A surface built from β-strands poses an awkward chemical problem for a helical binder. Greasy side chains, small polar ones and backbone amides lie close together, and any polar group that loses its water on binding needs a new partner. The target here is the type VI secretion system tube protein Hcp from a Terriglobia bacterium, and the binder is a three-helix protein of 63 residues.

Target sequence: MATDYFLKLSGIKGEAQDAVYKDWIDIFSWSFGATQSGSGGHVGGGSGAGKVNMHDISVSKRTDTSSADLFLKCSNGKHYDEATIVSRKAGEKPLEFLKIKMQQVLVTSYQLGGSHGDDTPTESITLNFTKIFMDYQVQKPDGSGSPAGQMGWDVSANQKL

Starting binder sequence: LPEGFRRRIRRQFRRDLAGLEASGDPEAQAFAREYRRAFRAFERGDMAEFLRIQFRLILRLLR

The two are predicted to dock like this:
Amino acid sequence: MATDYFLKLSGIKGEAQDAVYKDWIDIFSWSFGATQSGSGGHVGGGSGAGKVNMHDISVSKRTDTSSADLFLKCSNGKHYDEATIVSRKAGEKPLEFLKIKMQQVLVTSYQLGGSHGDDTPTESITLNFTKIFMDYQVQKPDGSGSPAGQMGWDVSANQKL
Amino acid sequence: LPEGFRRRIRRQFRRDLAGLEASGDPEAQAFAREYRRAFRAFERGDMAEFLRIQFRLILRLLR
């Protein structure tokens, strides 16, 4: 089953032609991760008080109408108010199984490249954020979604939202 | 997936894993085992499994 990924950045018009996510940004892939401080000799505080390391979200996409502003924001350090990534499984009843919303989003890297045989250049960006919210669903046997988890986290305050 | 993107993600996972696996903390070792499973899913292109494992790990960290 194919999976679609869409990105929305505040004030930015992408090139997605999807009926639901028209003008969002089509992305190829994204990656997110978090660990607790304690790696390589870093120990967290006492039980339940350790600091969480939230990695910037990495995104791979083709060059599109959003690219110039992404490069500008990376260069000048200004941020977007919000960013949203939607992951959707295709099927008879499409399921948006993971939604991620971020606030105060900074583009911390921008990398543009092309390869022999590519139709358009590709880009990789990383997105830092001060707050993140996630909504996750699992697919039931009948194809519909069932809530499986929600979270909100304030990175600067190191606490739940 | 573009090779530059894959290389970046691979480096990040390896750094994280090295730190977690070097810890003597049993919880860090348990986290590292799941994180490695997520990385293997990423490497074989199974993005749905990768995201599923990543979300479980995040909930574990933030409970």

All structures and binding outcomes described here are computed, and none has been checked by experiment. Each round mutates the working design, the best binder so far. At first this is the starting sequence, which cannot be placed on the target with confidence.

Round 1 makes p.Gly19Thr in helix 1. The predicted affinity of the variant, set against the working design, comes out even. A β-branched side chain replaces flexible glycine, but neither version docks reliably, and Gly19 stays.

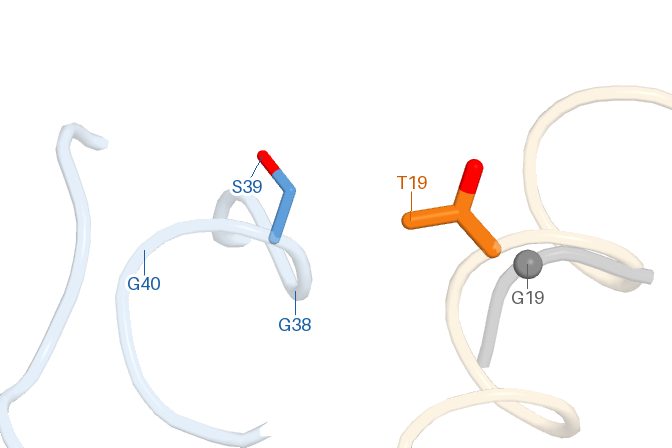
The p.Gly19Thr site near target Gly38, Ser39 and Gly40, with the old residue gray, the new one orange and target residues blue, as in all close-ups. Dashes in these pictures mark polar contacts in a single prediction; the text goes by what most predictions agree on, which may be fewer bonds.

Round 2 makes p.Phe55Tyr in helix 3. No effect on affinity is expected. Adding a hydroxyl to the ring leaves the binder's placement uncertain, and the mutation is set aside.

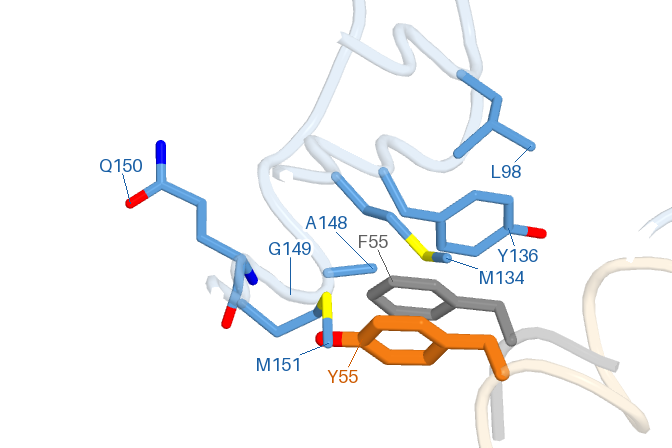
The p.Phe55Tyr site with target Leu98, Met134, Tyr136 and Met151.

In round 3, with p.Phe55Leu in place, the binder is predicted to match the working design. A smaller, aliphatic side chain does not settle the pose either, so Phe55 remains.

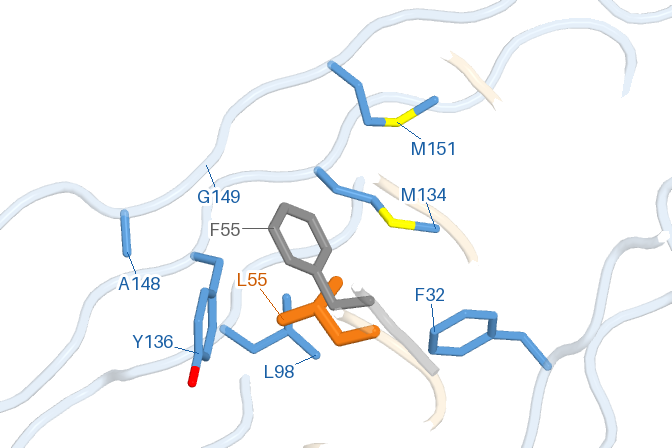
The p.Phe55Leu site with target Phe32, Leu98, Met134 and Tyr136.

Carrying p.Gln12Leu in round 4, the binder forms a modelled interaction weaker than that of the working design. Helix 1 loses an amide capable of hydrogen bonding, though without a dependable pose no particular contact can be blamed. Gln12 stays.

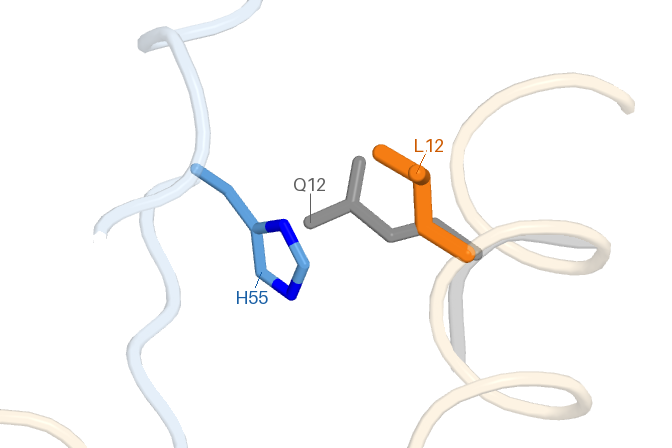
The p.Gln12Leu site beside target His55.

In round 5, p.Gln54Val probably impairs binding, according to the prediction. Valine lacks glutamine's amide and suits a helix less well. Either could matter in helix 3, but there are no trustworthy contacts to decide between them. The mutation is dropped.

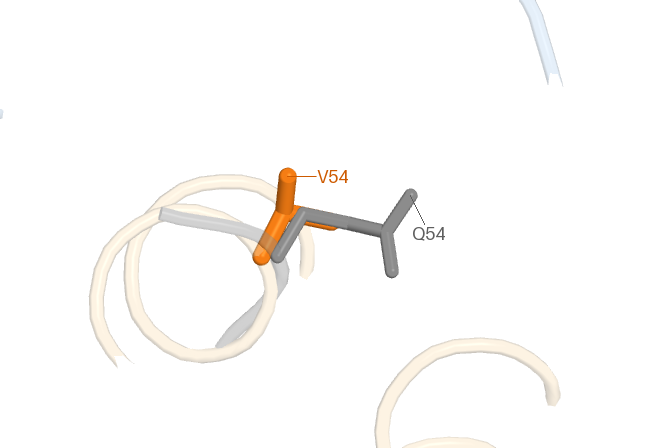
The p.Gln54Val site, with the old binder laid onto the new pose and no target residue near enough to draw.

Round 6 pairs p.Phe31Val in helix 2 with p.Arg63Asp at the C-terminus. Our model estimates that the pair does not change binding. Removing a ring and reversing a charge leave the docking unresolved, and neither is kept.

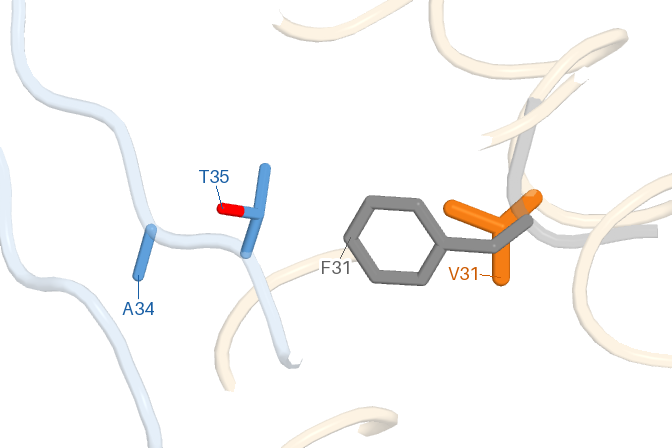
The p.Phe31Val site with target Ala34 and Thr35.

Round 7 pairs p.Gln54Met with p.Arg63Tyr. The computed affinity comes out behind that of the working design, and both are discarded. Methionine favors helices, so the lost amide is a plausible link with round 5, but the second mutation and the uncertain pose prevent a firm assignment.

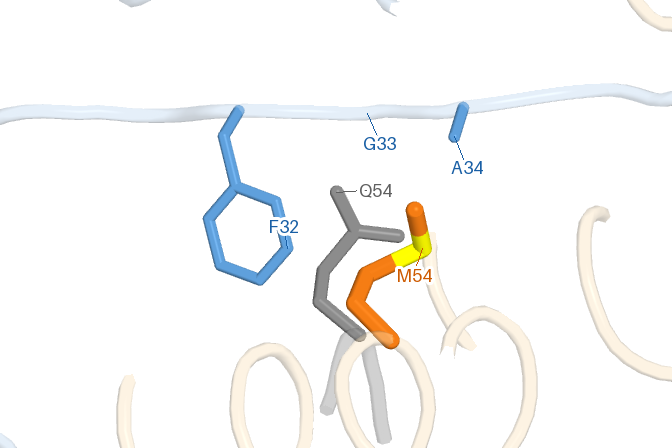
The p.Gln54Met site with target Phe32, Gly33 and Ala34.

Round 8 makes p.Arg52Glu in helix 3. The predicted effect on affinity is beneficial. The binder now takes a well-defined position, in which Glu52 forms a salt bridge with target Lys89 and rests against target Phe97 and Tyr136. Arginine in the same place would face a like charge, so the reversal plausibly turns repulsion into attraction. This variant becomes the working design.

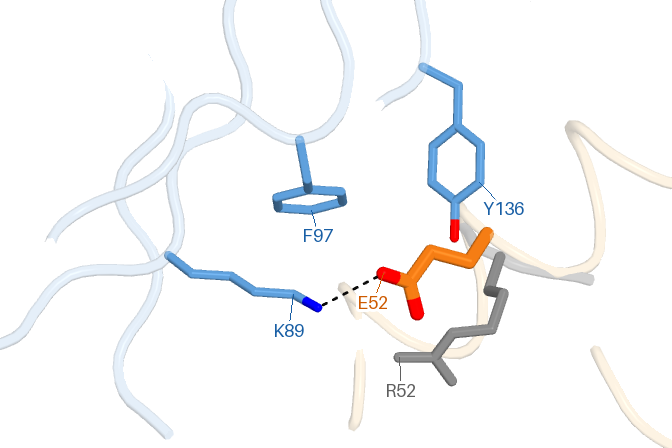
The p.Arg52Glu site with target Lys89, Phe97 and Tyr136.

In round 9, with p.Phe50Met and p.Arg60Trp in helix 3, the binder is predicted to outbind the working design by a wide margin. Met50 lies against target Ser31, as the phenylalanine did. Arg60 only grazed target Gly44 and Gly45, and Trp60 has no lasting partner. Elsewhere, binder Tyr35 gains target Thr35, binder Met47 gains target Ser29, binder Ile58 trades target Gly33 for Met134, and binder Leu51 leaves target Phe97.

The contacts at the mutated positions do not explain so large a gain, which may reflect a better seating of the helices. Neither mutation can be credited alone, and both are carried forward.

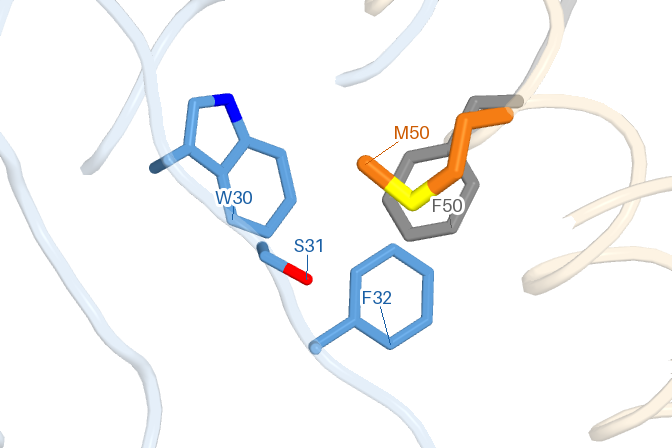
The p.Phe50Met site with target Trp30, Ser31 and Phe32.

Carrying p.Leu1Gln and p.Tyr35Leu in round 10, the binder forms a predicted interaction that matches the working design's. The N-terminal leucine only brushed target Phe28, Ser29 and Ser60, whereas glutamine hydrogen-bonds to Ser29. In helix 2, Leu35 gives up the tyrosine's contact with target Thr35. Gain and loss may cancel, or both may be minor. Neither mutation is kept.

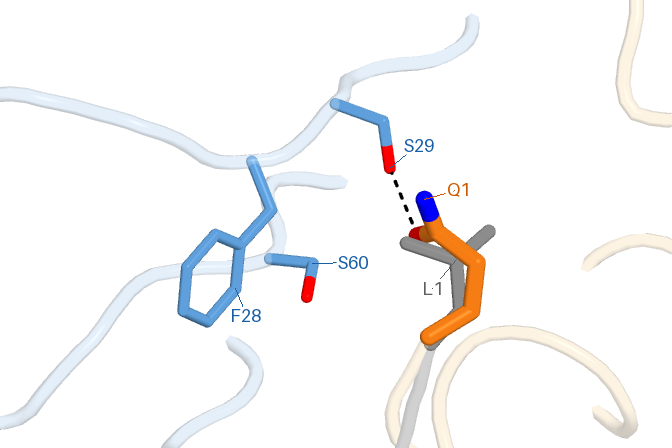
The p.Leu1Gln site with target Phe28, Ser29 and Ser60.

In round 11, p.Arg8Tyr in helix 1 probably makes no difference to modelled binding. Tyrosine preserves the packing against target Thr126 but loses arginine's hydrogen bond to target Ser124. That bond may be dispensable, or offset by new contacts such as a backbone hydrogen bond between binder Arg63 and target Gly46. Arg8 stays.

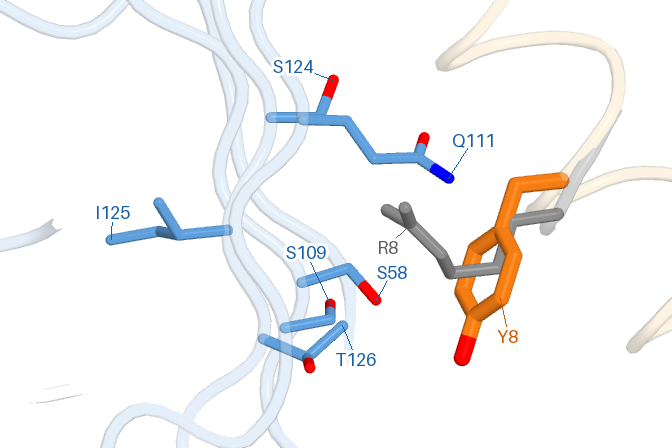
The p.Arg8Tyr site with target Ser109, Gln111, Ser124 and Thr126.

Round 12 makes p.Leu59Asn in helix 3. Our model estimates that it diminishes binding. Leucine sits against target Met151, whereas asparagine scarcely reaches that residue or neighboring Gln150. A polar amide is presumably a poor partner for the greasy methionine, and Leu59 is retained.

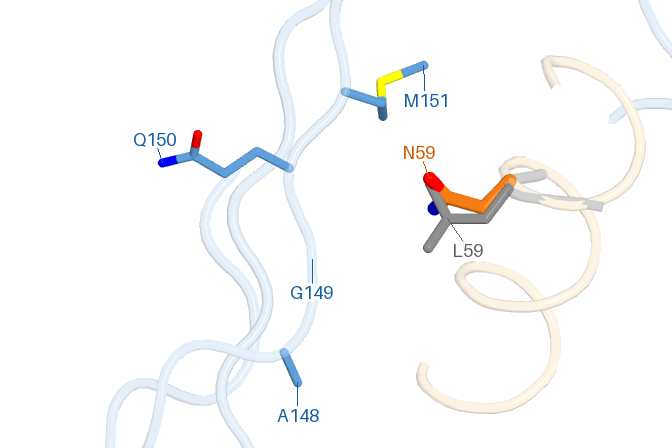
The p.Leu59Asn site with target Ala148, Gly149, Gln150 and Met151.

Round 13 makes p.Asp16Lys in helix 1. The predicted affinity comes out far behind that of the working design. Aspartate touches target Thr35 and His55 and hydrogen-bonds to the histidine, while lysine keeps only Thr35. Binder Arg8, Gln12 and Tyr35 also lose their contacts with target Thr126, His55 and Thr35, respectively. A short carboxylate can accept a hydrogen bond from histidine, which a long, positively charged amine cannot, and this bond probably steadies the surrounding interface. Asp16 stays.

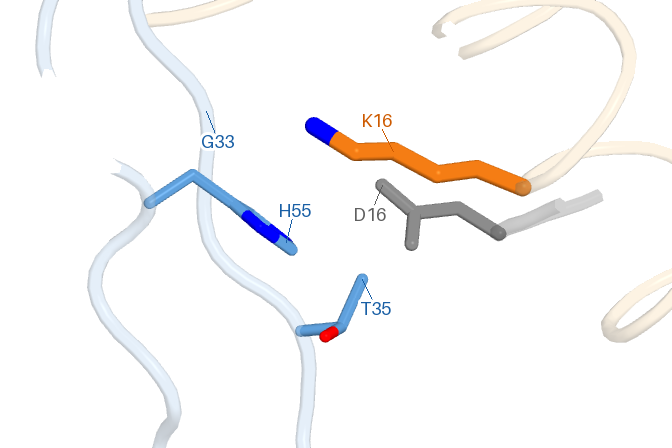
The p.Asp16Lys site with target Gly33, Thr35 and His55.

Carrying p.Phe55Val in round 14, the binder forms a computed interaction about as strong as the working design's. The ring spans target Leu98, Met134, Tyr136 and Gly149, of which valine reaches only Leu98 and Tyr136. Binder Leu59 picks up target Gly149, which may partly compensate. Phe55 remains.

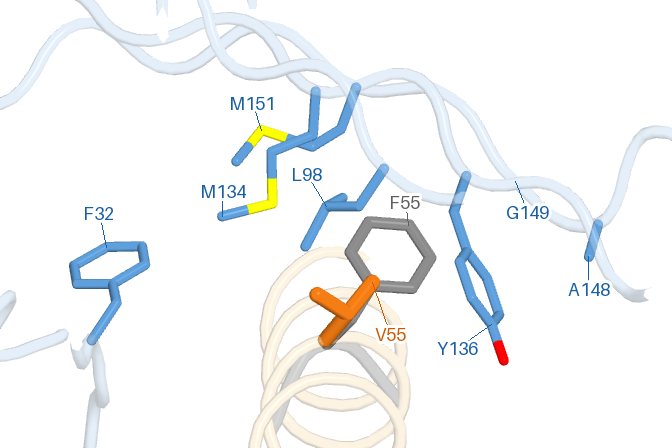
The p.Phe55Val site with target Leu98, Met134, Tyr136 and Gly149.

In round 15, p.Pro2Asp probably leaves predicted binding unchanged. Proline, in the N-terminal loop, leans on target Thr122, whereas aspartate merely skims target Ser60 and Thr122 through Ser124. The proline contact seems to contribute little, and the mutation is not adopted.

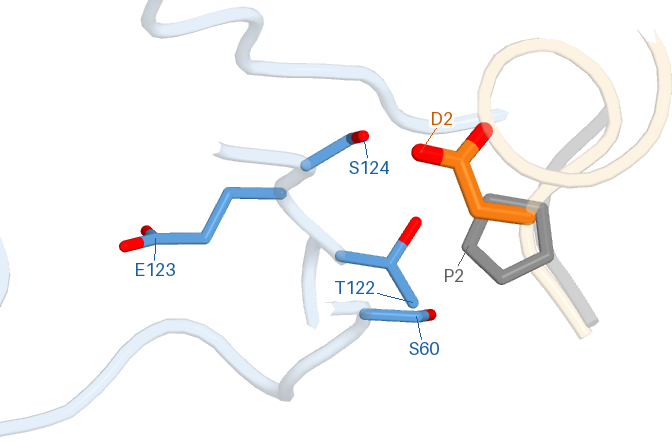
The p.Pro2Asp site with target Ser60, Thr122, Glu123 and Ser124.

Round 16 makes p.Ile9Ser in helix 1. The expected effect on affinity is severely detrimental. Isoleucine presses against target Ser31, and with serine the binder can no longer be placed reliably. That contact alone hardly explains the damage, so the nonpolar bulk may also help hold the binder's helices together. Ile9 stays.

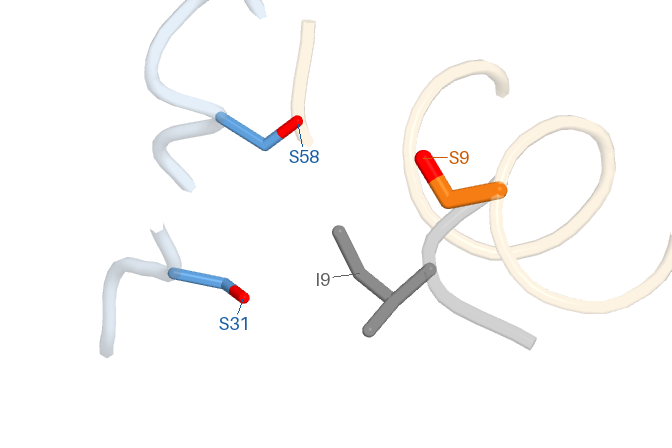
The p.Ile9Ser variant laid onto the earlier design's pose, with target Ser31 and Ser58.

In round 17, with p.Phe55Ile in place, the binder is predicted to underperform the working design. Isoleucine keeps target Leu98, Met134 and Tyr136 but cedes Gly149 to binder Leu59. Among other shifts, binder Pro2, Ala48 and Leu51 lose target Thr122, Phe97 and Phe32, respectively. Neither the missing ring nor β-branching is a sufficient reason, since valine is tolerated, and the contacts do not clearly explain the difference. Phe55 is retained.

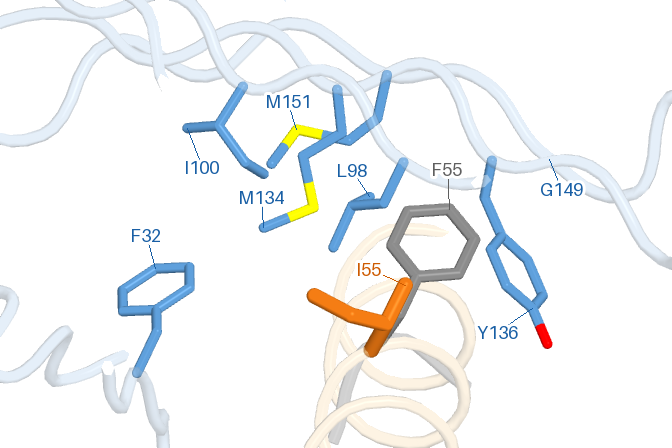
The p.Phe55Ile site with target Phe32, Leu98, Met134 and Tyr136.

Round 18 makes p.Leu51Gln in helix 3. Our model estimates that it boosts binding. Leucine lies against target Tyr5, Trp30 and Phe32. Glutamine keeps the first two and adds hydrogen bonds to target Tyr5, Ser29 and the backbone of Trp30. Its amide apparently satisfies polar groups that leucine can only cover, enough to outweigh the loss of binder Gln54's packing and hydrogen bond at target Phe32, and of binder Arg56's contact with target Tyr136. The mutation is kept.

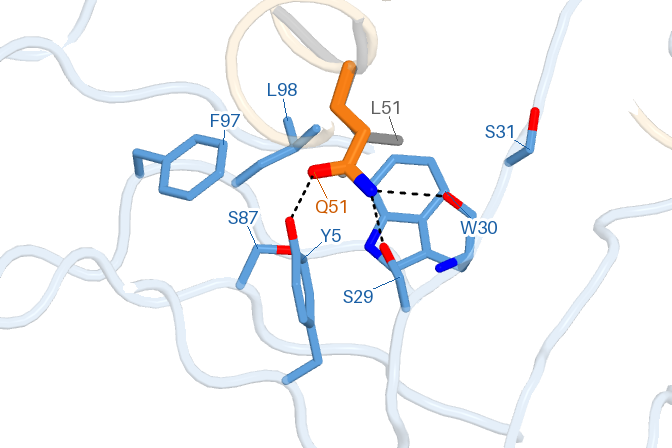
The p.Leu51Gln site with target Tyr5, Ser29, Trp30 and Phe97.

The best design overall thus carries p.Phe50Met, p.Leu51Gln, p.Arg52Glu and p.Arg60Trp. Its interface is confidently modelled, and it is predicted to bind far better than the start.

Final binder sequence: LPEGFRRRIRRQFRRDLAGLEASGDPEAQAFAREYRRAFRAFERGDMAEMQEIQFRLILWLLR

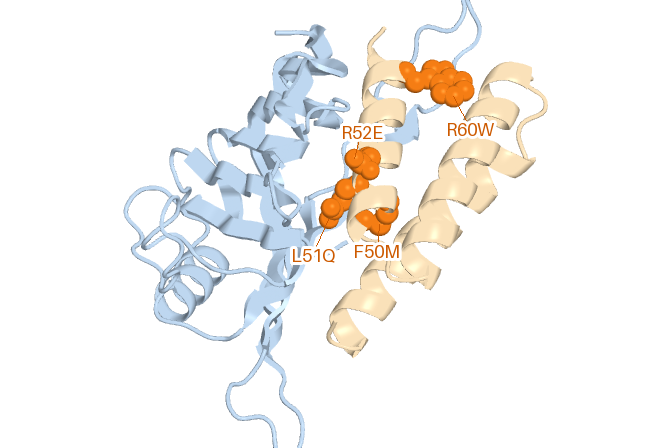
The whole final complex, with the target pale blue, the binder pale orange and the side chains that differ from the start as orange spheres.

Against this target, the predictions favor well-matched polar groups set within a broad nonpolar face. The binder is best served by a carboxylate at position 52 for target Lys89, another at 16 for target His55, and an amide at 51 for target Tyr5, Ser29 and the Trp30 backbone. Nonpolar bulk is favored at binder position 9, over target Ser31, and at 59, against target Met151. Binder Met50 and Trp60 are supported only as a pair. At binder position 55, phenylalanine or valine suits the patch around target Leu98 and Tyr136. Binder Phe5, Ile58, Leu61 and Leu62 extend the modelled packing, although no mutation tests them.

The predictions most strongly disfavor lysine at binder position 16 and serine at 9. They also count against arginine at 52, asparagine at 59 and isoleucine at 55 and, in the poorly docked starting background, against leucine at 12 and valine at 54. Even beside the target's aromatic rings, they can favor a polar side chain over a greasy one where hydroxyl and backbone groups are within reach.